# Fitting a minibinder to a Toprim domain protein

The surface that the binder covers is formed by two helical stretches and a short loop, with nonpolar side chains lying among charged and polar ones. It belongs to a Toprim domain-containing protein from Candidatus Woesearchaeota archaeon, and the sequence used may be one domain of that protein.

Target sequence: MHHQDYELLLSFLEKIKEEKTLIIVEGKKDKRALELRGIDINQIVLLGKPLFLVVEEIVQKIDEEHLPKRVVLLTDLDVEGRKLYSTLCQDLNTHGIQINNELRNFLSKNTKLKQIEGLTSYLSTLQH

The binder is a helical minibinder of 63 residues.

Starting sequence: METLEERKKRVAKALRKTPRKRLEAYYKDAGKNGKSYRAFDPEMLEIFLEVYEERIKAIEAEE

This is the structural model for those sequences.
Amino acid sequence: MHHQDYELLLSFLEKIKEEKTLIIVEGKKDKRALELRGIDINQIVLLGKPLFLVVEEIVQKIDEEHLPKRVVLLTDLDVEGRKLYSTLCQDLNTHGIQINNELRNFLSKNTKLKQIEGLTSYLSTLQH
Amino acid sequence: METLEERKKRVAKALRKTPRKRLEAYYKDAGKNGKSYRAFDPEMLEIFLEVYEERIKAIEAEE
């Protein structure tokens, strides 16, 4: 991994921390990786549950904690992950919640192989 | 702090306002993941299924 990619990734994570943006990830390993990088556990939402609960949790957190109506959604980049991404975007938009694609696009552009299994694998290359 | 009963009421209320098309998509998703979801959060799955059946019955009664 290049130093510029490392610095840019950290800047995305710092912006998420500073803006208190919710970040939605697929796996517990991804959640742990974000926690180790200082992301507040209350900013992380796991996908490993039925979609109506994912949407309900996001809406509730934004309302109760007065968070921005803007979230970062990190699904796997495969066919099923893209379907999940599209469905959640539609549901969240219905609630006036927008998706910030910057980090997802960064990860997509900086993965040469479809074998990258998510944020945990990517972050482990950063010598944290 | 929200109790389980308060959470059930809030989730049911939100599901009653959910557009039919989205509710049907959630039902299909719950069917695909039902075993895993029942083990993870059985109370919320039951609430969802109760509201879903209630709404389908109401639609059929109007036809």

All structures and binding effects described here are computed, and only experiments could confirm them. Each variant is made from the working design, the best one so far, and is compared with it.

## The binder's three helices

The first variant has leucine in place of Tyr26 in the binder's second helix, and predicted binding is reduced. The edit removes an aromatic ring and a hydroxyl group. Neither the starting design nor this variant has a reliable placement on the target, so contacts cannot explain the result.

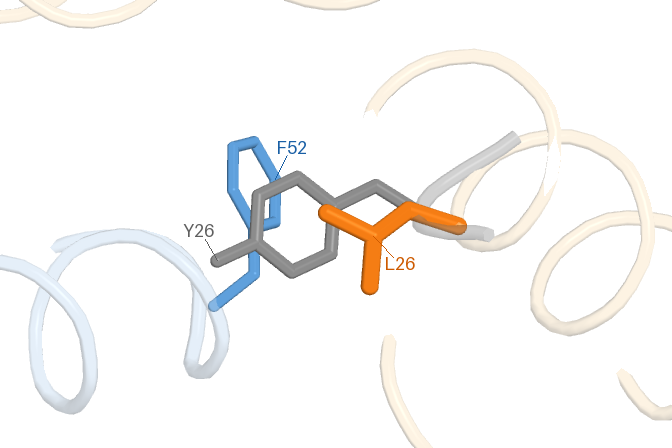
Leucine in place of Tyr26 near target Phe52, with the old binder laid onto the new pose; close-ups show the old side chain gray, the new one orange and target residues blue. Dashes in these pictures mark polar contacts in a single prediction; the text follows the consensus of the predictions, so the two can differ.

Isoleucine in place of Leu15 in the first helix, together with tyrosine in place of Arg22 in the second, also reduces predicted binding. The placement stays uncertain, and the effects of the two edits cannot be separated.

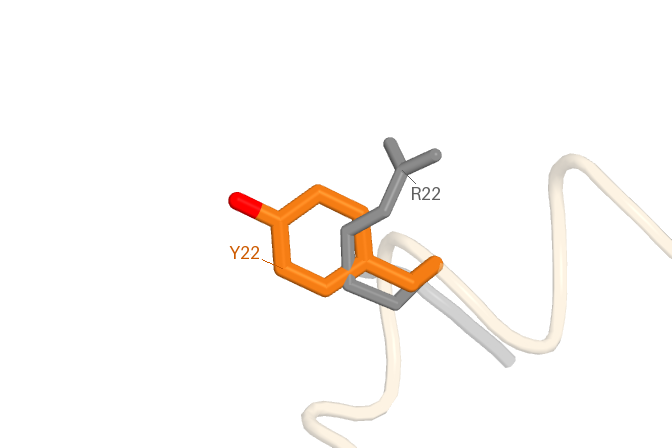
Tyrosine in place of Arg22, with the old binder laid onto the new pose and no target residue close enough to draw.

With aspartate in place of Phe40 in the second helix, predicted binding is essentially unchanged. A large nonpolar ring gives way to a short acid, but there are no dependable contacts to compare. The starting sequence remains the working design.

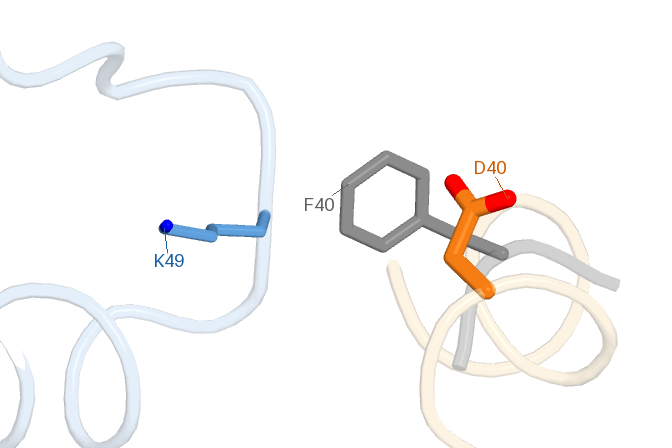
Aspartate in place of Phe40, shown with target Lys49.

Proline in place of Asp29 in the second helix and leucine in place of Phe48 in the third together reduce predicted binding. Proline tends to disrupt helices, but with paired edits and an unsettled pose, the cause is unknown.

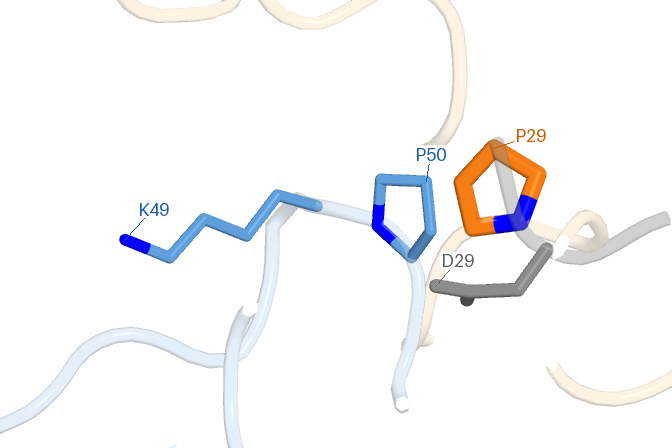
Proline in place of Asp29 near target Lys49 and Pro50, with the old binder laid onto the new pose.

For glutamine in place of Phe48 alone, predicted binding is again reduced. The side chain becomes polar, and the model still finds no trustworthy arrangement from which to read a reason.

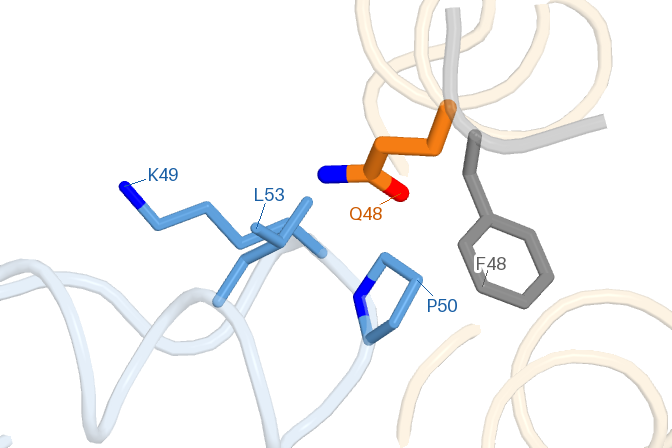
Glutamine in place of Phe48 near target Lys49, Pro50 and Leu53, with the old binder laid onto the new pose.

## The target helix from Leu51 to Gln60 and its neighbors

The next variant has phenylalanine in place of Ala14 in the first helix, and predicted binding is greatly improved. The binder now takes a defined position, with the new ring against target Val55, Glu56 and His95. Alanine offers only a methyl group, whereas phenylalanine spans both helical stretches of the target and probably anchors the binder by burying surface between them. This variant becomes the working design.

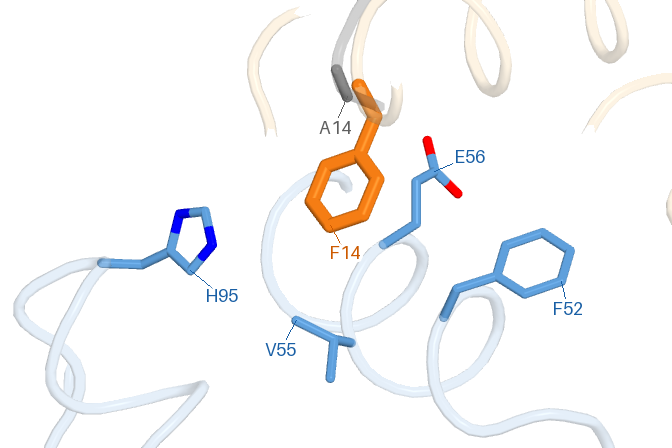
Phenylalanine in place of Ala14, shown with target Phe52, Val55, Glu56 and His95.

Glutamate in place of Asp29, combined with alanine in place of the binder's Val51 in the third helix, improves predicted binding. Asp29 lies against target Leu51 and hydrogen bonds to its backbone. The longer glutamate keeps both interactions and also reaches target Pro50. The binder's position 51 makes no persistent target contact before or after.

Elsewhere, binder Phe14 gains target Phe52 and binder Lys17 gains target His95, while binder Val11 and Ala30 lose target Leu53 and Phe52, respectively. Glutamate's reach is a plausible explanation, but neither edit is tested alone. Both are carried forward.

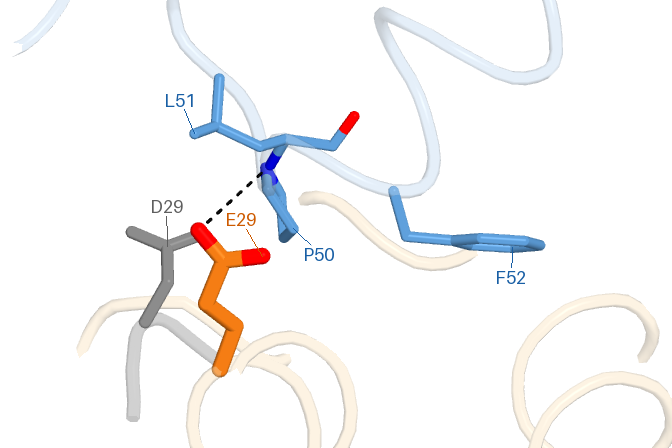
Glutamate in place of Asp29, shown with target Pro50, Leu51 and Phe52.

With lysine in place of Phe14, predicted binding is sharply reduced. In the working design the ring nestles among target Phe52, Val55, Glu56, Val59 and His95, but the variant has no reliable placement. Although lysine could in principle pair with Glu56, a flexible, charged chain is probably a poor filler for this largely nonpolar site.

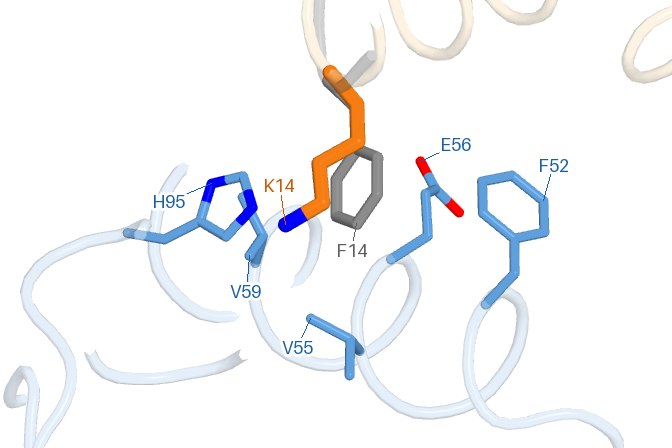
Lysine in place of Phe14, laid onto the earlier design's pose, with target Phe52, Val55, Glu56, Val59 and His95.

Serine in place of Lys17, in the first helix, reduces predicted binding. Lysine rests against target His95, while serine hydrogen bonds to it. Binder Val11 and Leu15 also lose target Phe52, binder Phe40 shifts from target Pro50 to Lys49, and binder Pro19 meets target Thr94. The new hydrogen bond apparently does not repay the lost packing, and Lys17 stays.

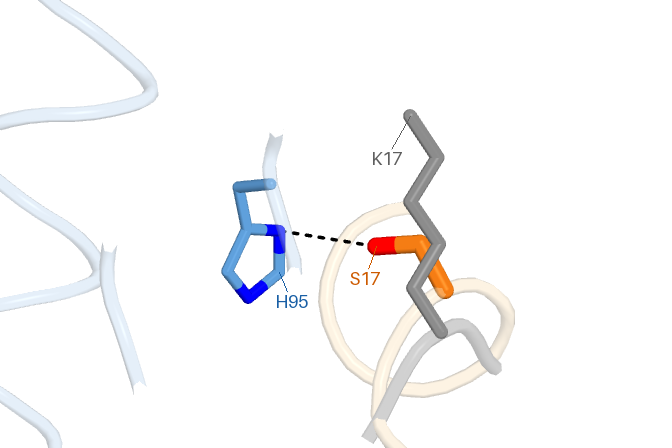
Serine in place of Lys17, shown with target His95.

Given valine in place of Phe48, predicted binding is greatly reduced. Both side chains touch target Phe52, but in the variant binder Phe40 loses target Pro50 and Phe52, and binder Tyr26 no longer lies against target Asp91. The large ring may support the surrounding interface in a way that the smaller valine cannot. That would also fit the earlier results with glutamine and, less directly, leucine.

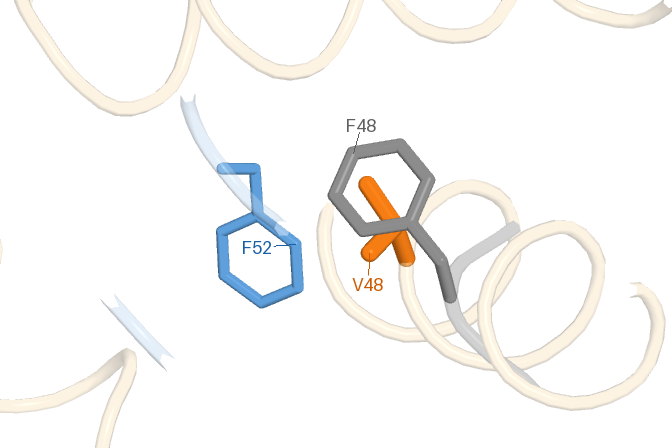
Valine in place of Phe48, shown with target Phe52.

## Around target Asp91 and Glu56

Histidine in place of Arg22 leaves predicted binding much reduced. Arginine lies against target Asp91 and forms a salt bridge with it, whereas the variant cannot be placed with confidence. Histidine is shorter and usually uncharged, so the site likely needs arginine's reach and positive charge. The earlier tyrosine also lacks that charge, though it came with another edit.

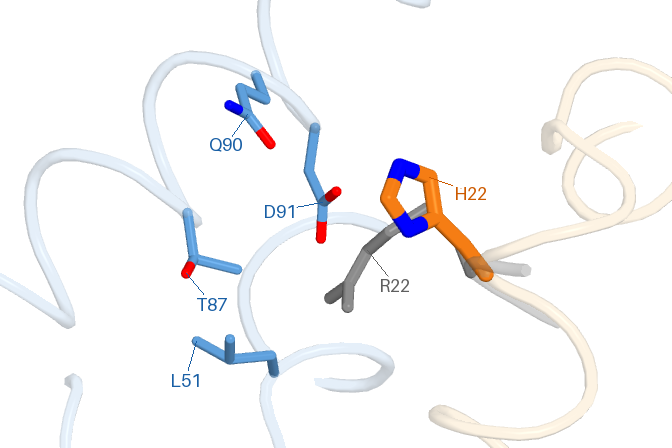
Histidine in place of Arg22, laid onto the earlier design's pose, with target Leu51, Thr87, Gln90 and Asp91.

Predicted binding with serine in place of Arg10, in the first helix, is reduced. Arginine forms a salt bridge with target Glu56 and touches target Gln60. Serine hydrogen bonds to both and still touches Gln60, but offers no charge.

The binder's Glu2 also comes near the like-charged target Glu64. Binder Leu15 and Lys17 lose target Phe52 and His95, respectively, while binder Phe40 again shifts toward target Lys49 and binder Pro19 meets target Thr94. The salt bridge seems to hold the helix better than neutral hydrogen bonds do.

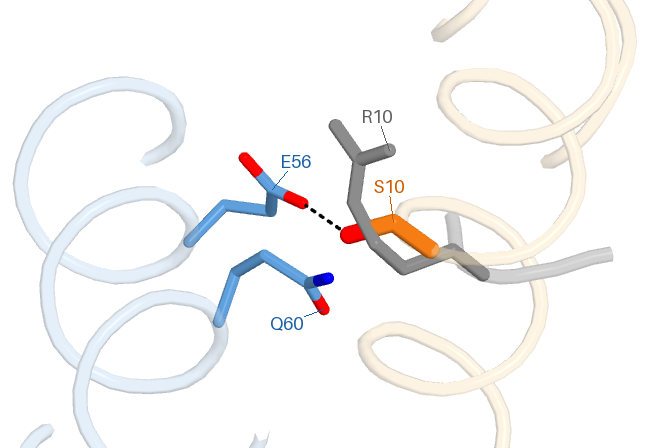
Serine in place of Arg10, shown with target Glu56 and Gln60.

A variant with asparagine in place of Glu2, in the binder's opening loop, and tryptophan in place of Tyr26 has strongly reduced predicted binding. Its placement is no longer dependable. In the working design Glu2 has no lasting target contact, while Tyr26 fits against target Leu51, Phe52 and Asp91 and hydrogen bonds to Asp91. Tryptophan, like the earlier leucine, changes the shape and lacks the hydroxyl. This makes it the likelier cause, although the pair of edits leaves the question open.

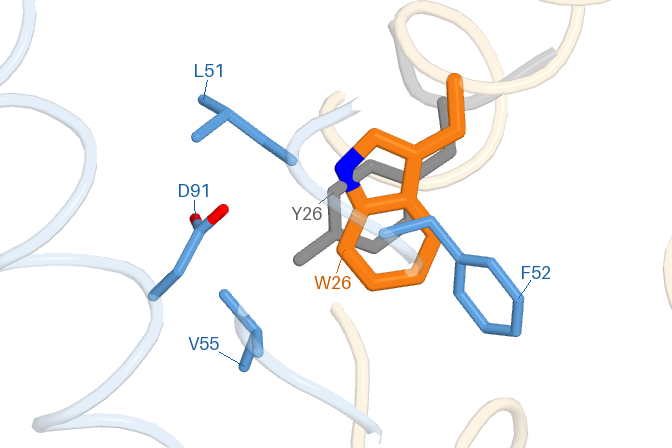
Tryptophan in place of Tyr26, laid onto the earlier design's pose, with target Leu51, Phe52, Val55 and Asp91.

With isoleucine in place of Phe14, predicted binding is heavily reduced. The binder adopts a different pose, in which isoleucine touches target Glu56 and a backbone hydrogen bond forms with target Gln60. The ring's contacts with target Phe52, Val55, Val59 and His95 are gone. Taken with alanine and lysine, this suggests that the site needs a broad, flat side chain and that nonpolar character alone is insufficient.

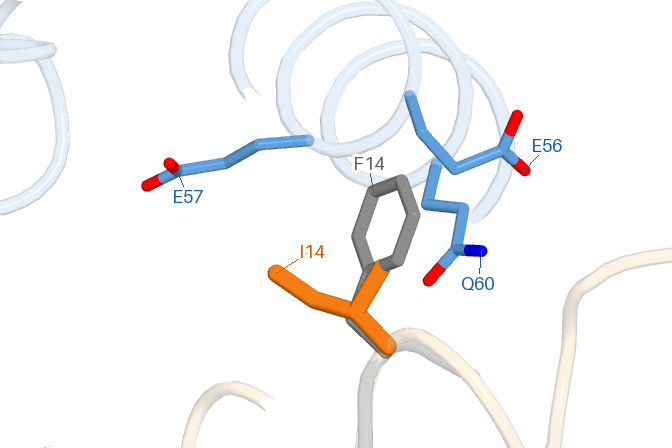
Isoleucine in place of Phe14 near target Glu56, Glu57 and Gln60, with the old binder laid onto the new pose.

## The edges at target Lys49 and His95

Glutamate in place of Phe40 improves predicted binding. Phenylalanine covers target Pro50, Phe52 and Leu53, while glutamate lies against target Lys49 and Leu53. Binder Tyr37 gains contact with target Phe52 and Leu53. Meanwhile binder Leu15 leaves target Phe52, and binder Tyr26 stops packing against target Asp91 but keeps its hydrogen bond.

Removing the ring may make room for Tyr37, and an acid may suit the neighborhood of Lys49, although no salt bridge is modelled. The earlier aspartate, which left predicted binding about the same, is shorter and sat in a binder with no settled pose. Glu40 joins the working design.

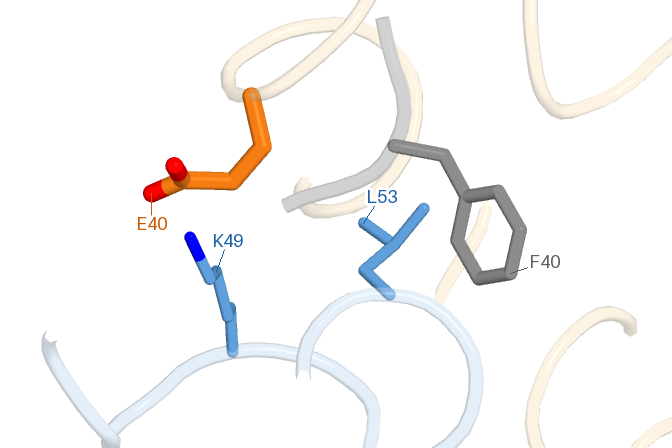
Glutamate in place of Phe40 near target Lys49 and Leu53, with the old binder laid onto the new pose.

When leucine in place of Thr18, in the loop after the first helix, is paired with arginine in place of Lys35 in the second helix, predicted binding is greatly reduced. Neither original residue has a sustained target contact, nor does the new arginine, and leucine only grazes target Asp91, Thr94 and His95. Binder Leu15 and Tyr26 even regain their packing with target Phe52 and Asp91, respectively. The contacts do not account for the loss, and neither edit is kept.

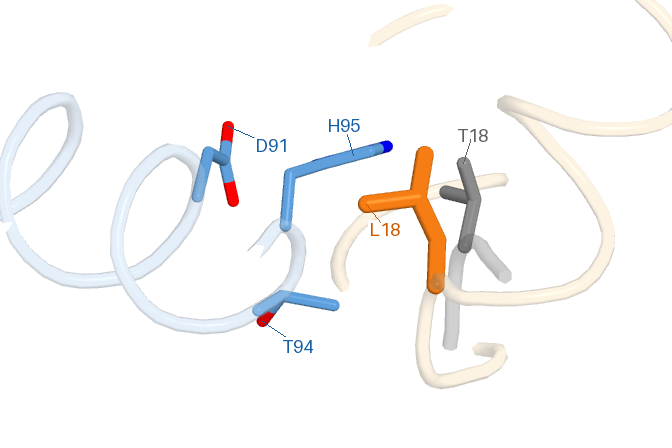
Leucine in place of Thr18, shown with target Asp91, Thr94 and His95.

## The whole interface

The best design overall carries Phe14, Glu29, Glu40 and Ala51. Its predicted binding is greatly improved over the start, and its interface is modelled with confidence.

Final sequence: METLEERKKRVAKFLRKTPRKRLEAYYKEAGKNGKSYRAEDPEMLEIFLEAYEERIKAIEAEE

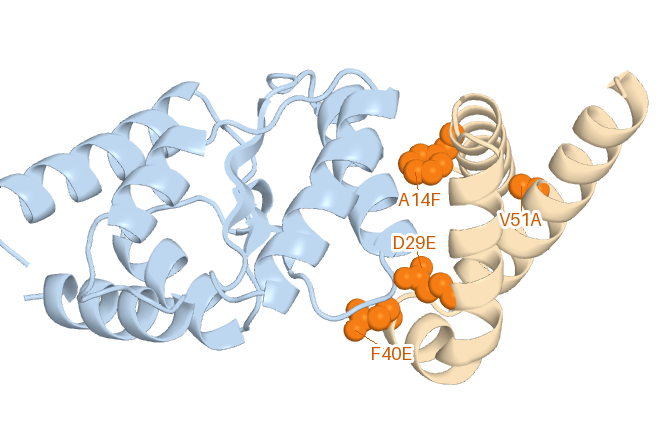
The whole final complex, with the target pale blue, the binder pale orange and the side chains that differ from the start as orange spheres.

The predictions favor a binder that surrounds target Phe52 with large, mostly aromatic side chains. Binder Phe14 is the clearest requirement, reaching from there to target Val55, Glu56, Val59 and His95. Binder Tyr26 and Phe48 close in on the same ring, as do Tyr37 and Met44, which also cover target Leu53 but are not varied here.

Around this center, the predictions favor long charged side chains. Binder Arg10 and Arg22 pair with target Glu56 and Asp91, respectively, and binder Tyr26 adds a hydrogen bond to Asp91. Binder Lys17 rests on target His95, and binder Glu40 lies beside target Lys49. Binder Glu29, introduced together with Ala51, hydrogen bonds to the backbone of target Leu51 and Phe52.

On this computed evidence, the edits to avoid are small, branched or polar replacements for the binder's rings at positions 14 and 48, loss of the tyrosine at 26, and shorter, neutral residues at 10, 17 and 22.